Fitting an antibody to a charged helical surface

How does an antibody grip a surface where acids and lysines lie side by side, with leucines and an isoleucine among them? Charged groups are comfortable in water, and a side chain that attracts one may repel its neighbour. That is the problem posed by a helical face of our target, a rubrerythrin diiron-binding domain-containing protein from Aerophobetes bacterium. All structures and outcomes here are computed predictions, and none has been measured.

The target sequence is: MTEKEKLLLALKSALDLEEDFIVKLVPIYQSLVRFSELSEKEKKYVENILSIMESDSVEHKRIVESLIKKIKMEEKDGYQEDAL

The starting antibody Fv is: VH: DVQLQESGPSLVKPSQTLSLTCSVTGDSISSDQWSWIRKFPGNRLEYMGFVYQSGFTDYNPSLKSRISITRDTSKNQYYLDLNSVTTEDTATYYCANTDLGYWGQGTLVTVSA VL: DIVLTQSPATLSVTPGNSVSLSCRASQSVLSFLHWYQQKSHESPRLLIKYEDFLESGIPSRFSGSGSGTDFTLSINSVETEDFGMYFCQQDKKRNYTFGGGTKLEIK

Residues are numbered sequentially along each chain, without an antibody numbering scheme. Each trial is built on the best design so far and compared with it.

Trial 1 combines heavy-chain D58Q with light-chain Y50W+E51Y, and the result is a large predicted loss. In the starting design, heavy-chain Asp58 forms a salt bridge with target Lys24, and light-chain Glu51 forms one with target Lys72. Light-chain Tyr50 rests against target Glu5 and Leu8 and has a backbone hydrogen bond with Lys72. The variant cannot be placed reliably, so its contacts are unknown. Removing those acids while enlarging the ring could plausibly cost both attraction and fit.

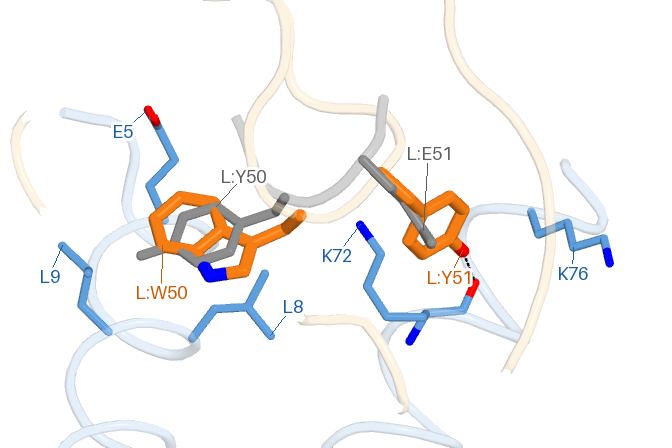
Light-chain Y50W+E51Y is shown with old side chains in gray, new ones in orange, and target Glu5, Leu8, Leu9, Lys72 and Lys76 in blue. Dashes in these pictures mark polar contacts in a single prediction; the description keeps to bonds found in a majority of the models.

Trial 2, light-chain Y50R alone, gives a predicted loss. We might expect an arginine in this loop, CDR-L2, to pair with target Glu5, but no dependable binding geometry emerges. The tyrosine ring probably suits target Leu8 better than a flexible, charged side chain does.

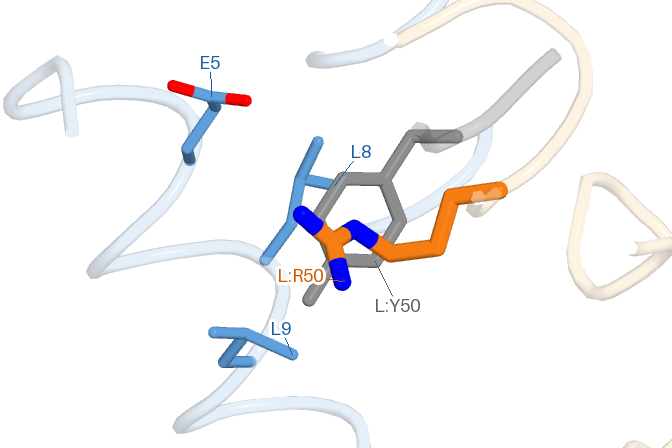
Light-chain Y50R appears beside target Glu5, Leu8 and Leu9.

Trial 3 makes light-chain Y50W+F53Y+R94H, again a predicted loss. Beforehand, light-chain Phe53 lies against target Lys4, Glu5 and Leu8, while Arg94 in CDR-L3 forms salt bridges with target Asp16 and Asp20. Keeping the CDR-L2 positions aromatic is not enough here, though with the new complex uncertain we cannot say which mutation is responsible.

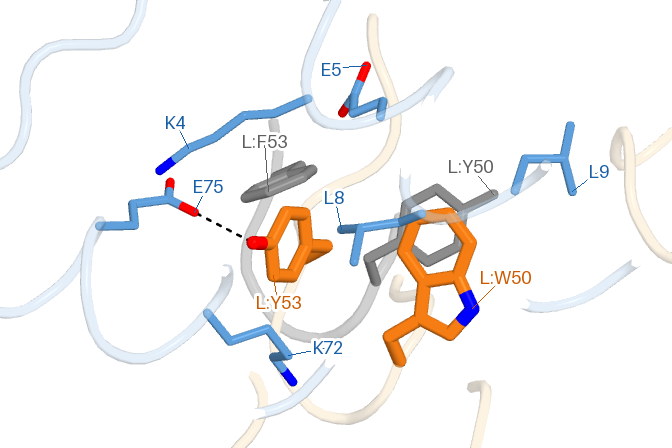
Light-chain F53Y+Y50W is drawn with target Lys4, Glu5, Leu8, Leu9, Lys72 and Glu75.

In trial 4, heavy-chain D58N and light-chain L30I+Y96W bring a predicted loss. The mutations neutralize the partner of target Lys24, reshape the leucine touching target Glu65, and replace light-chain Tyr96, which hydrogen bonds to target Lys12 and Asp16. Disturbed polar pairing is a reasonable guess, but there is no trustworthy structure to check it against.

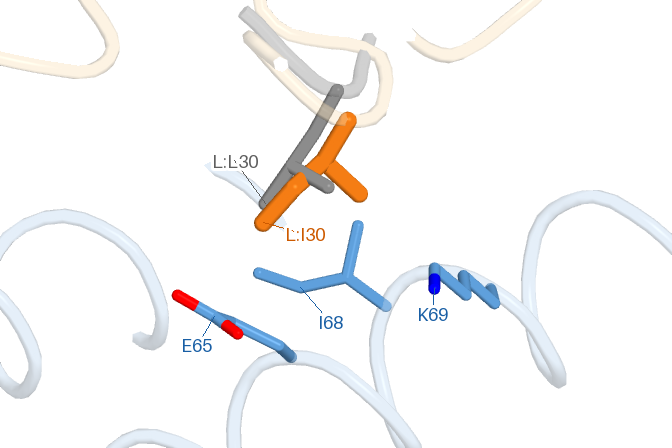
Light-chain L30I is shown near target Glu65, Ile68 and Lys69.

Trial 5 tests light-chain Y96R by itself, and a predicted loss follows. A tyrosine hydroxyl can both donate and accept hydrogen bonds, a useful property between target Lys12 and Asp16. Arginine could serve the acid but would tend to repel the lysine. This remains an inference, since the variant's placement is unresolved.

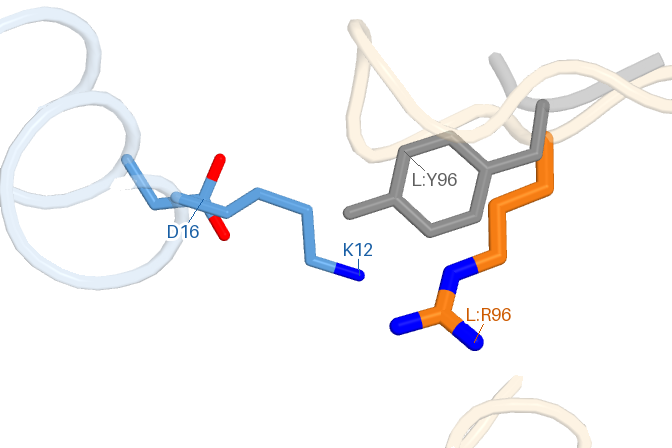
Light-chain Y96R appears with target Lys12 and Asp16.

Trial 6, light-chain F53H, yields a predicted gain. Phenylalanine only leaned against target Lys4, Glu5 and Leu8. Histidine hydrogen bonds to target Glu5, Lys72 and Glu75, and also lies against those glutamates. A polar ring seems to make better use of these charged surroundings. We carry F53H forward.

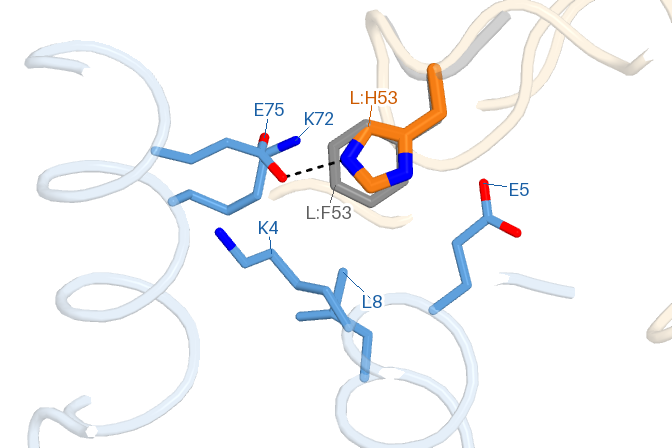
Light-chain F53H is drawn among target Lys4, Glu5, Leu8, Lys72 and Glu75.

Trial 7 adds light-chain R94H, for a predicted loss. The arginine had salt bridges with target Asp16 and Asp20 and a hydrogen bond to the Asp16 backbone. Histidine holds no lasting contact, and the antibody sits differently on the target. In this design, pairing with those acids apparently outweighs the arginine's awkward closeness to target Lys24.

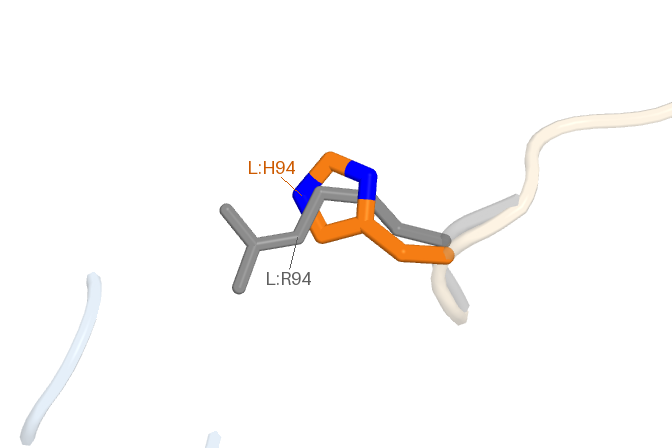
Light-chain R94H is shown with the old binder laid onto the new pose, and no target residue close enough to draw.

Trial 8 joins heavy-chain D99Y to light-chain S31V+Y96R and comes out as a predicted loss. Heavy-chain Tyr99 touches target Leu9, as the aspartate did. Light-chain Val31 keeps serine's contact with target Lys72 and adds Leu8 and Ile68. But light-chain Arg96 gives up the hydrogen bonds to target Lys12 and Asp16, and light-chain Asp91 no longer lies snugly against Lys12. New salt bridges, from light-chain Lys49 to target Glu5 and light-chain Lys93 to target Glu19, do not compensate. Given trial 5, Y96R is the natural suspect.

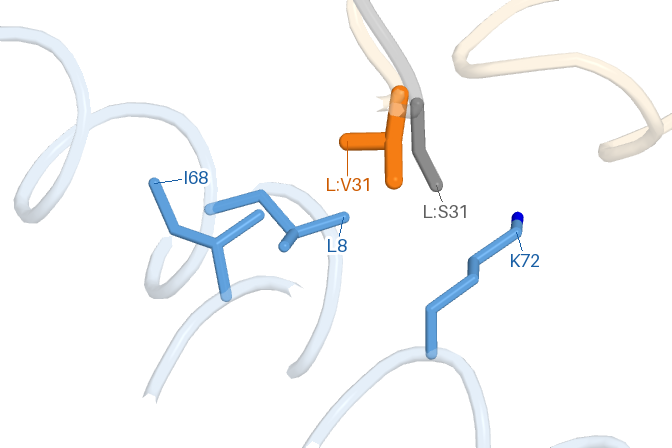
Light-chain S31V appears beside target Leu8, Ile68 and Lys72.

With heavy-chain D58L and light-chain F32V+Y50I+D91E, trial 9 produces a large predicted loss. Light-chain Phe32 had covered target Lys12 and Ile68, and light-chain Asp91 had formed a salt bridge with that lysine. No reliable arrangement is found for the variant. Trading aromatic rings for smaller branched groups may leave gaps, while the heavy-chain leucine cannot pair with the charge of target Lys24.

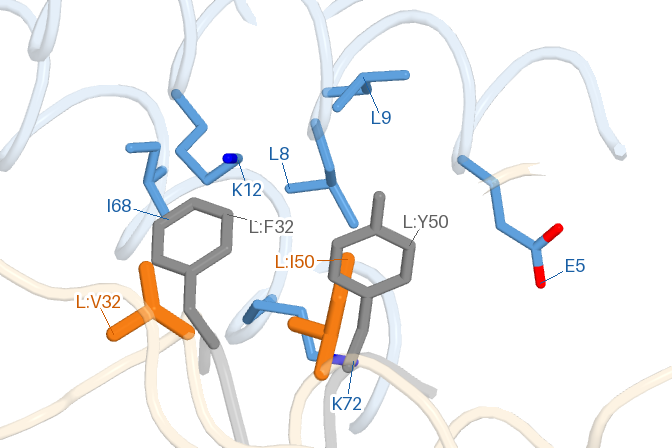
Light-chain Y50I+F32V is laid onto the earlier design's pose, with target Glu5, Leu8, Leu9, Lys12, Ile68 and Lys72.

Trial 10 is light-chain D52H+H53A+R94G+Y96A, and the predicted loss is large. Gone are the acid at position 52 that paired with target Lys72, the histidine from trial 6, and the CDR-L3 side chains that reached target Lys12, Asp16 and Asp20. Stripping so much polar chemistry may be why the antibody finds no convincing seat.

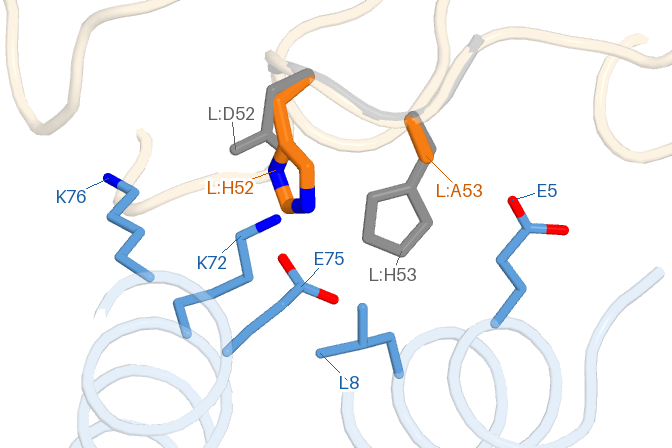
Light-chain H53A+D52H is overlaid on the earlier design's pose, near target Glu5, Leu8, Lys72, Glu75 and Lys76.

Trial 11 pairs heavy-chain D99N with light-chain F32W+Y50K, another large predicted loss. The replaced residues touched target Glu5, Leu8, Leu9, Lys12, Ile68 and Lys72, and the new contacts cannot be read. A positive charge in place of light-chain Tyr50 recalls trial 2, but the mutations' separate effects are unknown.

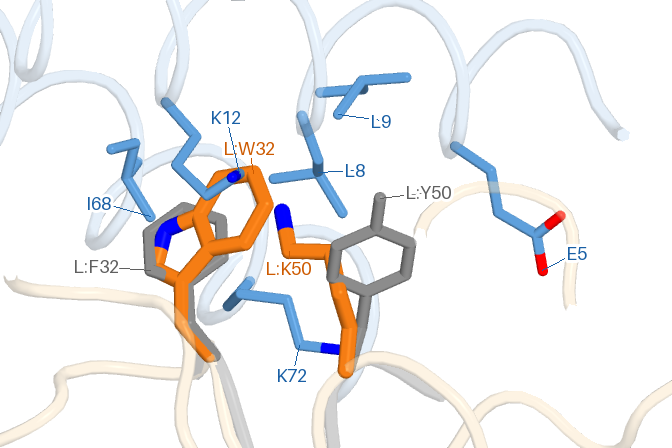
Light-chain F32W+Y50K is laid onto the earlier design's pose, beside target Glu5, Leu8, Leu9, Lys12, Ile68 and Lys72.

In trial 12, heavy-chain D99Y and light-chain L30I+Y50N+D91E also lead to a large predicted loss. Asparagine lacks the ring that met target Leu8, and glutamate lengthens the acid paired with target Lys12. Either could spoil the fit, although the complex is too uncertain to tell.

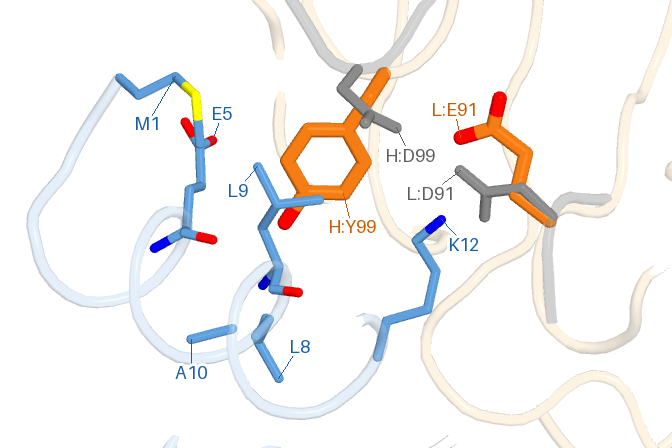
Heavy-chain D99Y and light-chain D91E are overlaid on the earlier design's pose, with target residues including Leu8, Leu9 and Lys12.

Trial 13 makes light-chain L30F+D52S+K92R and ends in a large predicted loss. Light-chain Leu30 had rested on target Glu65 and Lys69, while light-chain Asp52 and Lys92 paired with target Lys72 and Glu65, respectively. Added bulk or the missing acid might matter, but without a credible new structure the contacts do not settle it.

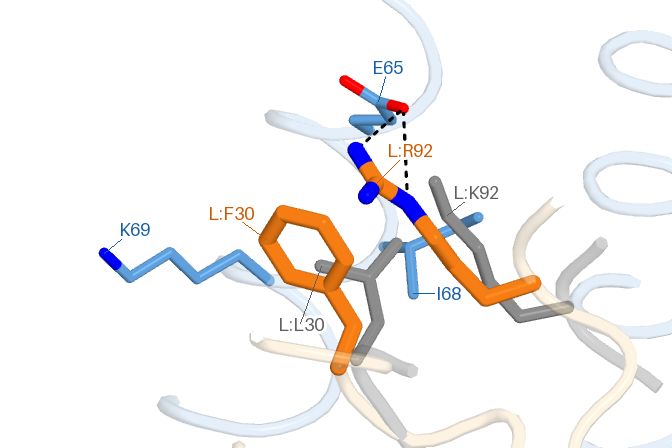
Light-chain L30F+K92R is drawn with target Glu65, Ile68 and Lys69.

Trial 14 combines heavy-chain Y52R+F56I with light-chain S31V, and the result is a predicted gain. Neither heavy-chain position, both in CDR-H2, had a persistent contact. Now Arg52 forms a salt bridge with target Asp20, while Ile56 remains unengaged. Light-chain Val31 adds target Ile68 to the existing Lys72 contact. Both the charge pair and the nonpolar contact may help, and all three mutations go forward.

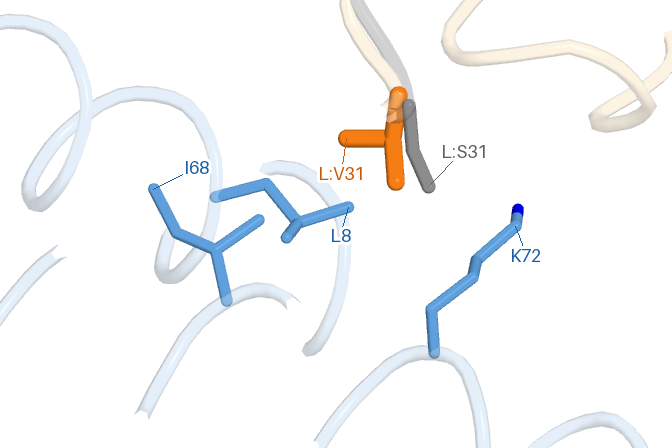
Light-chain S31V is shown with target Leu8, Ile68 and Lys72.

In trial 15, heavy-chain D58Y and light-chain F32W+E55Q+R94H bring a predicted gain. Heavy-chain Asp58 had paired with target Lys24 but sat near the like charge of Asp20. Tyrosine hydrogen bonds to that aspartate and lies along it, Val23 and Lys24. Light-chain Trp32 keeps target Lys12 and Ile68 and extends to Leu8 and Leu15. Light-chain Gln55 turns a likely repulsion with target Glu5 into a hydrogen bond. Light-chain His94 trades the salt bridge with target Asp20 for a hydrogen bond to Glu19 and contact with Val23.

Why is R94H tolerated now? Perhaps because heavy-chain Arg52, which now pairs with target Asp16 as well as Asp20, has taken over the old arginine's job. Meanwhile, heavy-chain Leu100 leaves target Met1, and light-chain Lys92 loses its salt bridge with target Glu65. The four mutations are kept, and the credit belongs to the group.

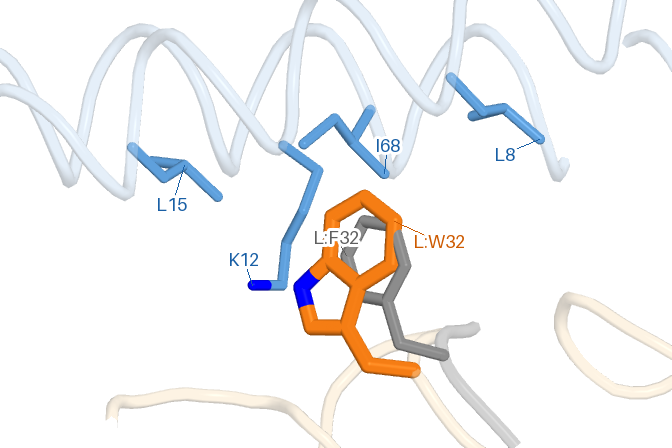
Light-chain F32W appears among target Leu8, Lys12, Leu15 and Ile68.

The best design overall is that of trial 15, a large predicted gain over the start, with a confidently modelled interface. It carries heavy-chain Y52R+F56I+D58Y and light-chain S31V+F32W+F53H+E55Q+R94H.

Its sequence is: VH: DVQLQESGPSLVKPSQTLSLTCSVTGDSISSDQWSWIRKFPGNRLEYMGFVRQSGITYYNPSLKSRISITRDTSKNQYYLDLNSVTTEDTATYYCANTDLGYWGQGTLVTVSA VL: DIVLTQSPATLSVTPGNSVSLSCRASQSVLVWLHWYQQKSHESPRLLIKYEDHLQSGIPSRFSGSGSGTDFTLSINSVETEDFGMYFCQQDKKHNYTFGGGTKLEIK

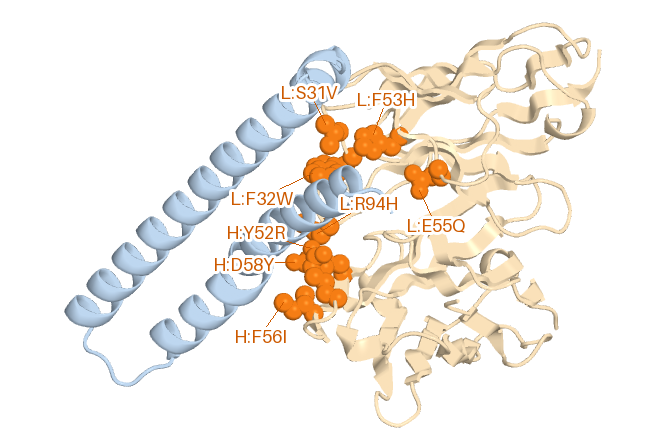
The whole final complex shows the target in pale blue, the binder in pale orange, and side chains that differ from the start as orange spheres.

So what does this target want? Over its nonpolar patch of Leu8, Leu15 and Ile68, the predictions favor light-chain Tyr50, an aromatic ring at light-chain 32 and a small hydrophobic group at light-chain 31. Near target Glu5 and Glu75 they favor hydrogen bonding, most clearly from light-chain His53 and possibly from Gln55, with acids kept at light-chain 51 and 52 for target Lys72. Target Asp16 and Asp20 appear to want an arginine, which either chain can supply, and heavy-chain Tyr58 suits the surface beside them.

The predictions argue against leaving those aspartates without a positive partner, and against arginine at light-chain 50 or 96. Every variant replacing either tyrosine gives a predicted loss, though most carry other mutations too, and Tyr96 is not among the final design's contacts. On a surface this mixed, what the predictions favor at one position seems to depend on what the neighbouring loops already provide.